The target is the retrotransposon gag domain-containing protein from Bdelloidea.

Target sequence: MQEMEMNSMEIRQLHLSRKEVMKKISELSGESNETDIDEWLFGLNNLFSLMKLKDETKILEIMSKLTGPALRWYQENLRSFINWNDAEKALRDRFKEFRSD

Starting binder sequence: MKKRLKSFLFNVKAALEMIELMQKGVELMGASDEAKELVKKIVEMAEEVIKKVEEKLKTDDEDELREAIKEGKKEMKKINKIADELYEVLQ

All structures and outcomes here are computed predictions, and none comes from an assay.

## Variant 1: L28I

Leu28, in the binder's first helix, packs against target Glu10. Should L28I be made, predicted recognition of the target continues essentially unaltered. Isoleucine keeps that contact and also reaches target Leu14, but the two similar side chains seem to serve equally well. The starting design remains the running best.

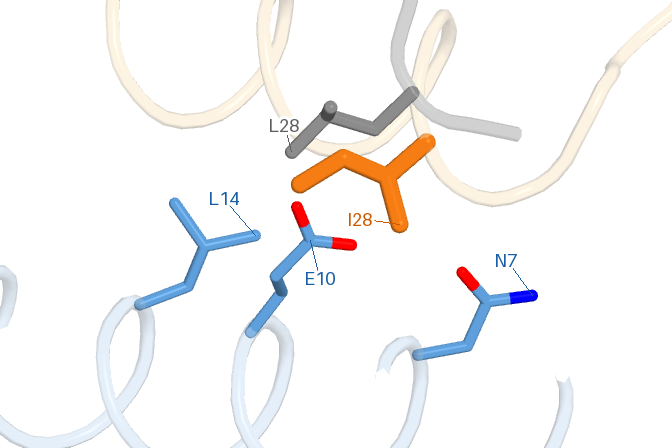
L28I beside target Asn7, Glu10 and Leu14, with the old side chain gray, the new one orange and target residues blue. Here and below, any dashes link polar atoms that lie close in one sampled model; only those that persist from model to model count as bonds in the text.

## Variant 2: Y87R

Tyr87, in the binder's third helix, hydrogen-bonds to the backbone of target Leu50 and rests against target Lys52. Under Y87R, predicted affinity goes down. The variant cannot be placed reliably on the target, but losing the ring and bringing a positive charge near Lys52 are both plausible costs. Tyr87 stays.

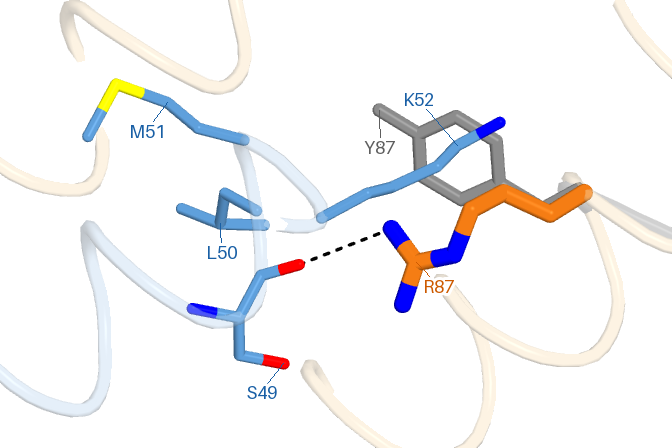
Y87R with target Ser49, Leu50, Met51 and Lys52.

## Variant 3: K3N

Lys3, near the start of the binder's first helix, forms a salt bridge with Glu34 in a target loop. The call for K3N is that predicted binding is about flat. Asparagine makes no lasting contact, which suggests that this peripheral bridge contributes little. The running best is unchanged.

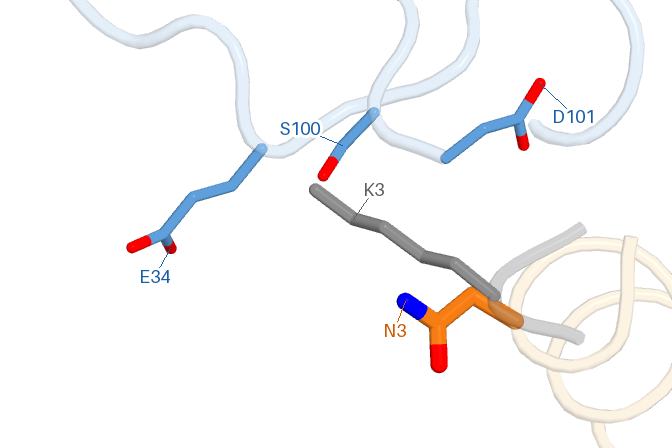
K3N with target Glu34, Ser100 and Asp101.

## Variant 4: A15Q

Ala15, midway along the binder's first helix, only grazes target Leu47 and Leu50. If A15Q goes ahead, the running best is predicted to be by far the better binder. No dependable binding arrangement emerges. Alanine's light contact may reflect a tight space that glutamine overfills, and Ala15 is kept.

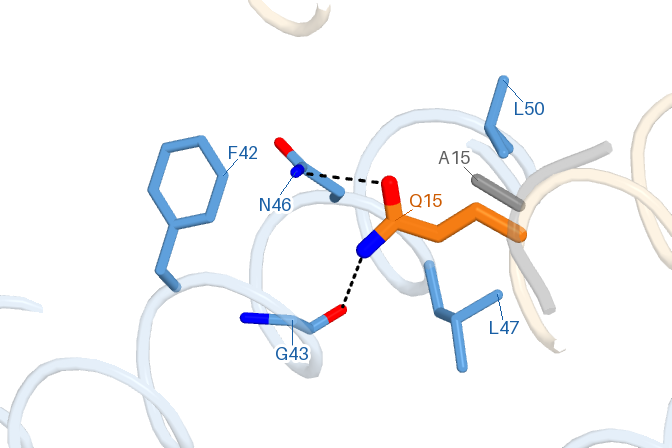
A15Q with target Phe42, Gly43, Asn46, Leu47 and Leu50.

## Variant 5: L21M

Binder Leu21, in the first helix, lies against target Leu14, Ser17 and Arg18. Should L21M be made, modelled recognition deteriorates sharply. The position of the binder becomes uncertain. Methionine is also hydrophobic, so its longer, unbranched shape is the likelier problem. The mutation is dropped.

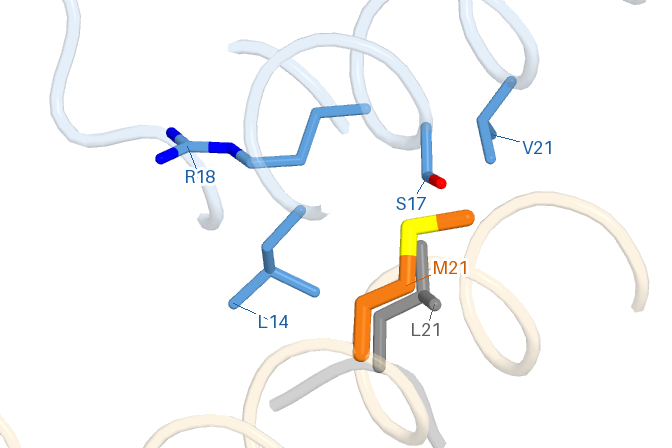
L21M with target Leu14, Ser17, Arg18 and Val21.

## Variant 6: N80K

Asn80, in the binder's third helix, hydrogen-bonds to target Asn46. Under N80K, predicted affinity goes up. Lysine preserves the bond and also packs against target Asn46 and Ser49, probably because it offers more hydrocarbon surface. Elsewhere, binder Asn11 gains contact with target Phe42, and binder Glu17 with target Val21. This variant becomes the running best.

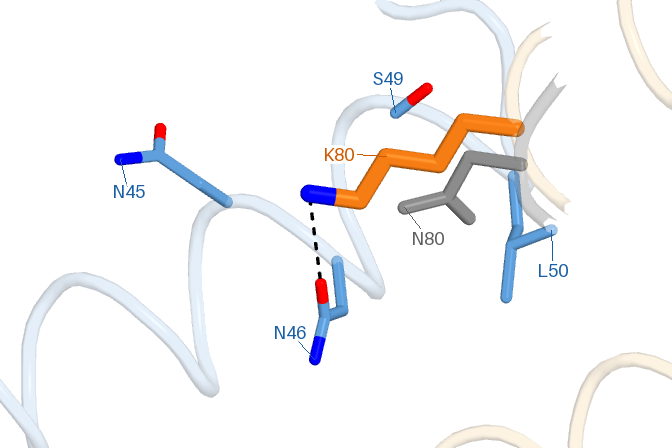
N80K with target Asn45, Asn46, Ser49 and Leu50.

## Variant 7: K80I

The binder's new Lys80 bonds to target Asn46 and packs against both it and Ser49. For K80I, the call is that computed binding is roughly flat. Isoleucine gives up target Asn46 and lies against Ser49 and Leu50, while binder Asn11 loses its contact with target Phe42. Nonpolar packing can apparently stand in for the hydrogen bond. Lys80 is retained.

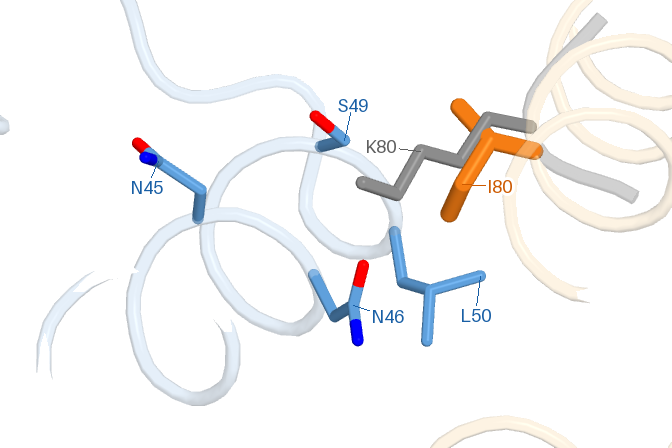
K80I with target Asn45, Asn46, Ser49 and Leu50.

## Variant 8: A15V

In the running best, binder Ala15 brushes target Asn46, Leu47 and Leu50. If A15V goes ahead, the running best is expected to bind much more strongly than the variant. Valine presses against target Asn46 and Leu47, but binder Lys80 loses its bond and packing with Asn46, and binder Asn11 loses target Phe42. Even modest added bulk seems to disturb the neighboring contacts, so alanine stays.

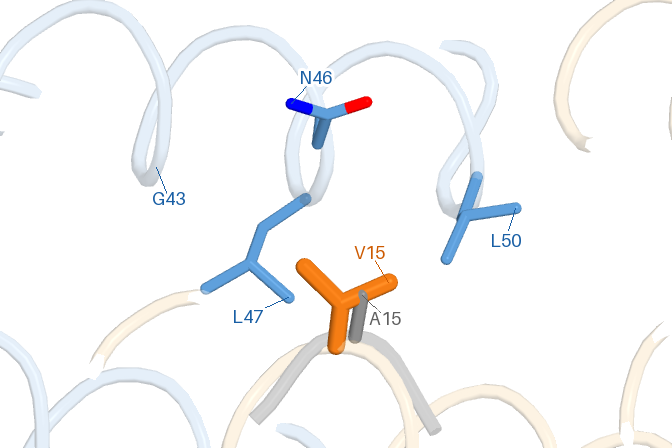
A15V with target Gly43, Asn46, Leu47 and Leu50.

## Variant 9: A15W + K73Y

Binder Ala15 sits close to target Asn46, Leu47 and Leu50, while Lys73, in the third helix, forms a salt bridge with target Glu39 and packs on Phe42. Should A15W + K73Y be made, predicted recognition deteriorates severely. The complex has no trustworthy arrangement. Crowding by tryptophan and loss of the salt bridge could each contribute, and their effects cannot be separated. Neither mutation is kept.

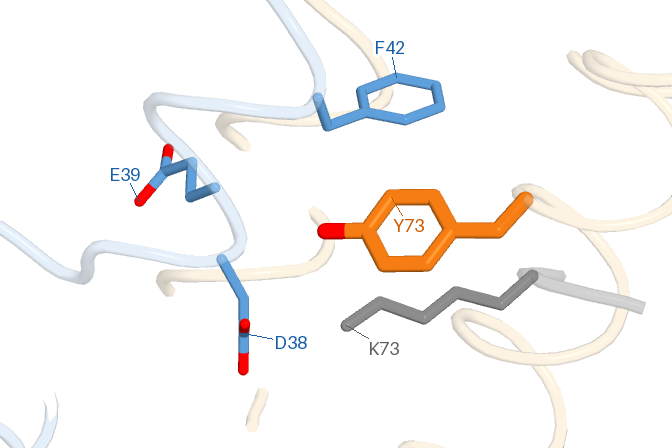
K73Y with target Asp38, Glu39 and Phe42.

## Variant 10: A15S

Binder Ala15 again starts in light contact with target Asn46, Leu47 and Leu50. Under A15S, predicted affinity holds about steady. Serine hydrogen-bonds to target Asn46, while binder Glu17 loses contact with target Val21. Set beside glutamine and valine, serine suggests that small size matters more here than polarity. The running best keeps alanine.

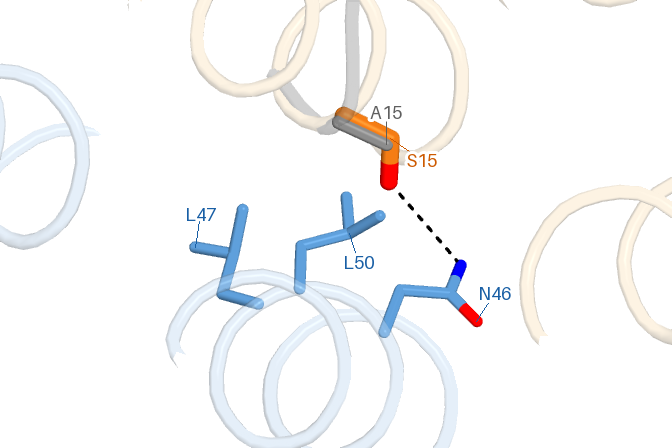
A15S with target Asn46, Leu47 and Leu50.

## Variant 11: L21I

Binder Leu21 still packs against target Leu14, Ser17 and Arg18. The call for L21I is that predicted binding is up. Isoleucine touches the same residues, and binder Glu17 loses target Val21, so the contacts do not explain the gain. Branching nearer the backbone may simply fit this surface better. L21I joins N80K in the running best.

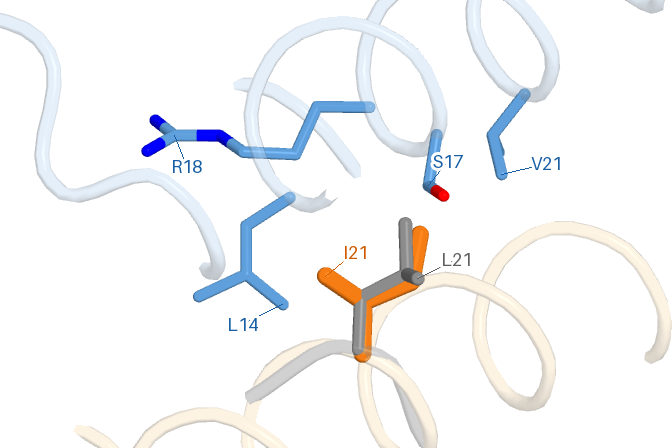
L21I with target Leu14, Ser17, Arg18 and Val21.

## Variant 12: M18W + L28H

In the binder's first helix, Met18 nestles among target Arg18, Val21, Leu47, Leu50 and Met51, and Leu28 now meets target Glu10 and Leu14. If M18W + L28H goes ahead, the running best is predicted to remain much the better binder.

Tryptophan gains target Leu14, Ser17 and a hydrogen bond to the Leu50 backbone, but loses Leu47. Histidine only skims target Glu10. Binder Asn11, Ile21 and Met22 also lose their packing on target Phe42, Arg18 and Leu50, respectively. The large ring may displace its neighbors, although neither mutation can be blamed alone. Both are discarded.

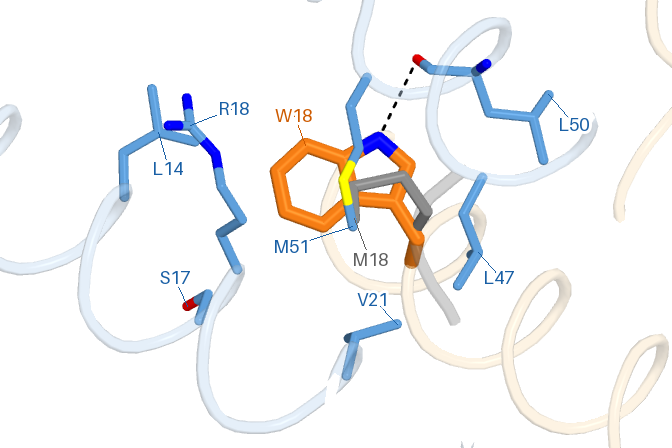
M18W with target Leu14, Ser17, Arg18, Val21, Leu47, Leu50 and Met51.

## Variant 13: D84N

Asp84, in the binder's third helix, forms a salt bridge with target Lys52. Should D84N be made, modelled recognition continues much as before. Neutral asparagine scarcely reaches the lysine, so the bridge appears dispensable, perhaps because water competes for both charges. The running best keeps Asp84.

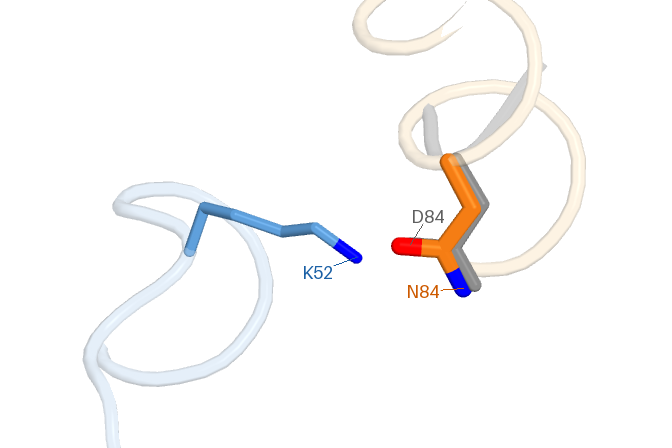
D84N with target Lys52.

## Variant 14: K73E

Binder Lys73 pairs with target Glu39 and lies against target Phe42. Under K73E, predicted affinity goes down steeply. The binder cannot be positioned with confidence. Reversing the charge probably turns attraction to Glu39 into repulsion, a harsher change than merely removing a bridge. Lys73 stays.

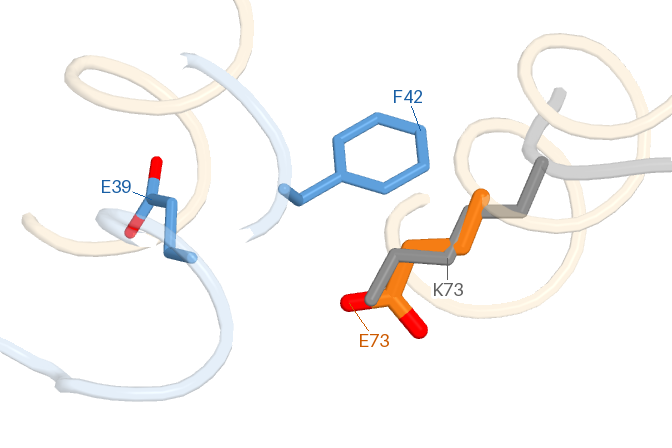
K73E with target Glu39 and Phe42.

## Variant 15: I21N

Binder Ile21 covers target Leu14, Ser17 and Arg18. For I21N, the call is that computed binding is far down. No reliable complex is obtained. Together with methionine, polar asparagine suggests that this site needs a side chain that is both hydrophobic and suitably branched. Ile21 is retained.

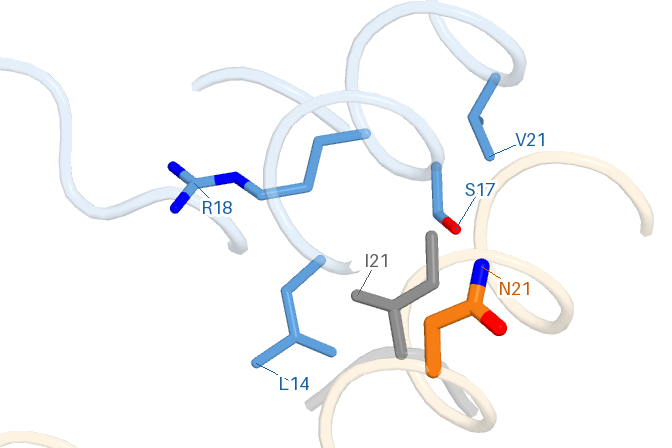
I21N laid onto the earlier design's pose, with target Leu14, Ser17, Arg18 and Val21.

## Variant 16: F8H + G25E

In the binder's first helix, Phe8 packs against target Phe42, and Gly25 makes only glancing contact with target Leu14. If F8H + G25E goes ahead, the running best is predicted to be outperformed.

Histidine keeps the Phe42 contact, while glutamate packs on target Leu14 and forms a salt bridge with target Arg18. Binder Ser7, Val12 and Met76 gain contacts with target Glu39, Phe42 and Asn46, respectively. The new bridge is a plausible contributor, and glutamate favors a helix more than glycine does, but neither mutation is tested alone. Both enter the running best.

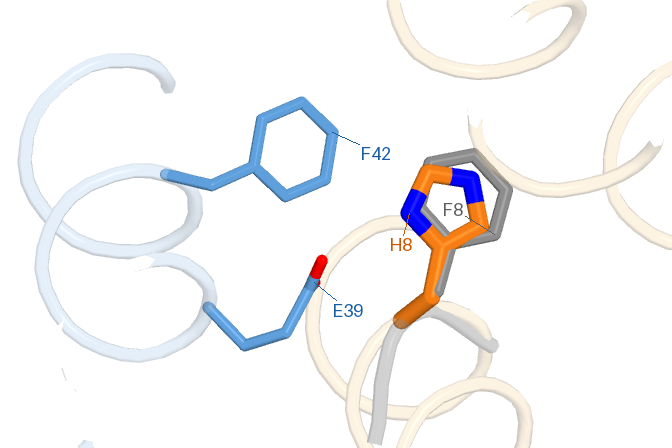
F8H with target Glu39 and Phe42.

## The final design and the target's preferences

The best design overall carries F8H + L21I + G25E + N80K. It is predicted to bind far better than the starting design, with a confidently modelled interface.

Final binder sequence: MKKRLKSHLFNVKAALEMIEIMQKEVELMGASDEAKELVKKIVEMAEEVIKKVEEKLKTDDEDELREAIKEGKKEMKKIKKIADELYEVLQ

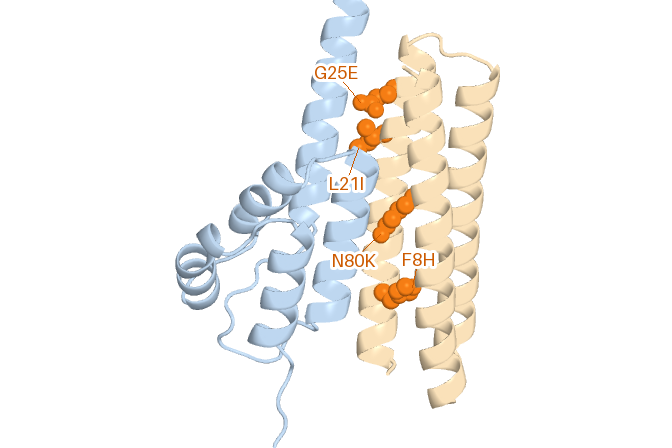
The whole final complex, with the target pale blue, the binder pale orange and side chains that differ from the start as orange spheres.

The predictions favor a close hydrophobic fit along the binder's first helix. Binder Met18, Ile19 and Met22 gather around target Leu50, and position 21 does best with isoleucine against target Ser17 and Arg18. Position 15 should stay as small as alanine or serine. Binder His8, Asn11 and Val12 meet target Phe42, and Glu25 complements target Arg18, though their individual contributions are unresolved.

In the binder's third helix, the predictions favor lysine at 73 facing target Glu39, lysine or isoleucine at 80 against target Ser49, and tyrosine at 87 beside target Leu50 and Lys52. The salt bridges from binder positions 3 and 84 each appear optional. The changes to avoid are added bulk at 15, methionine or asparagine at 21, a negative charge at 73, arginine at 87, and tryptophan at 18 combined with histidine at 28.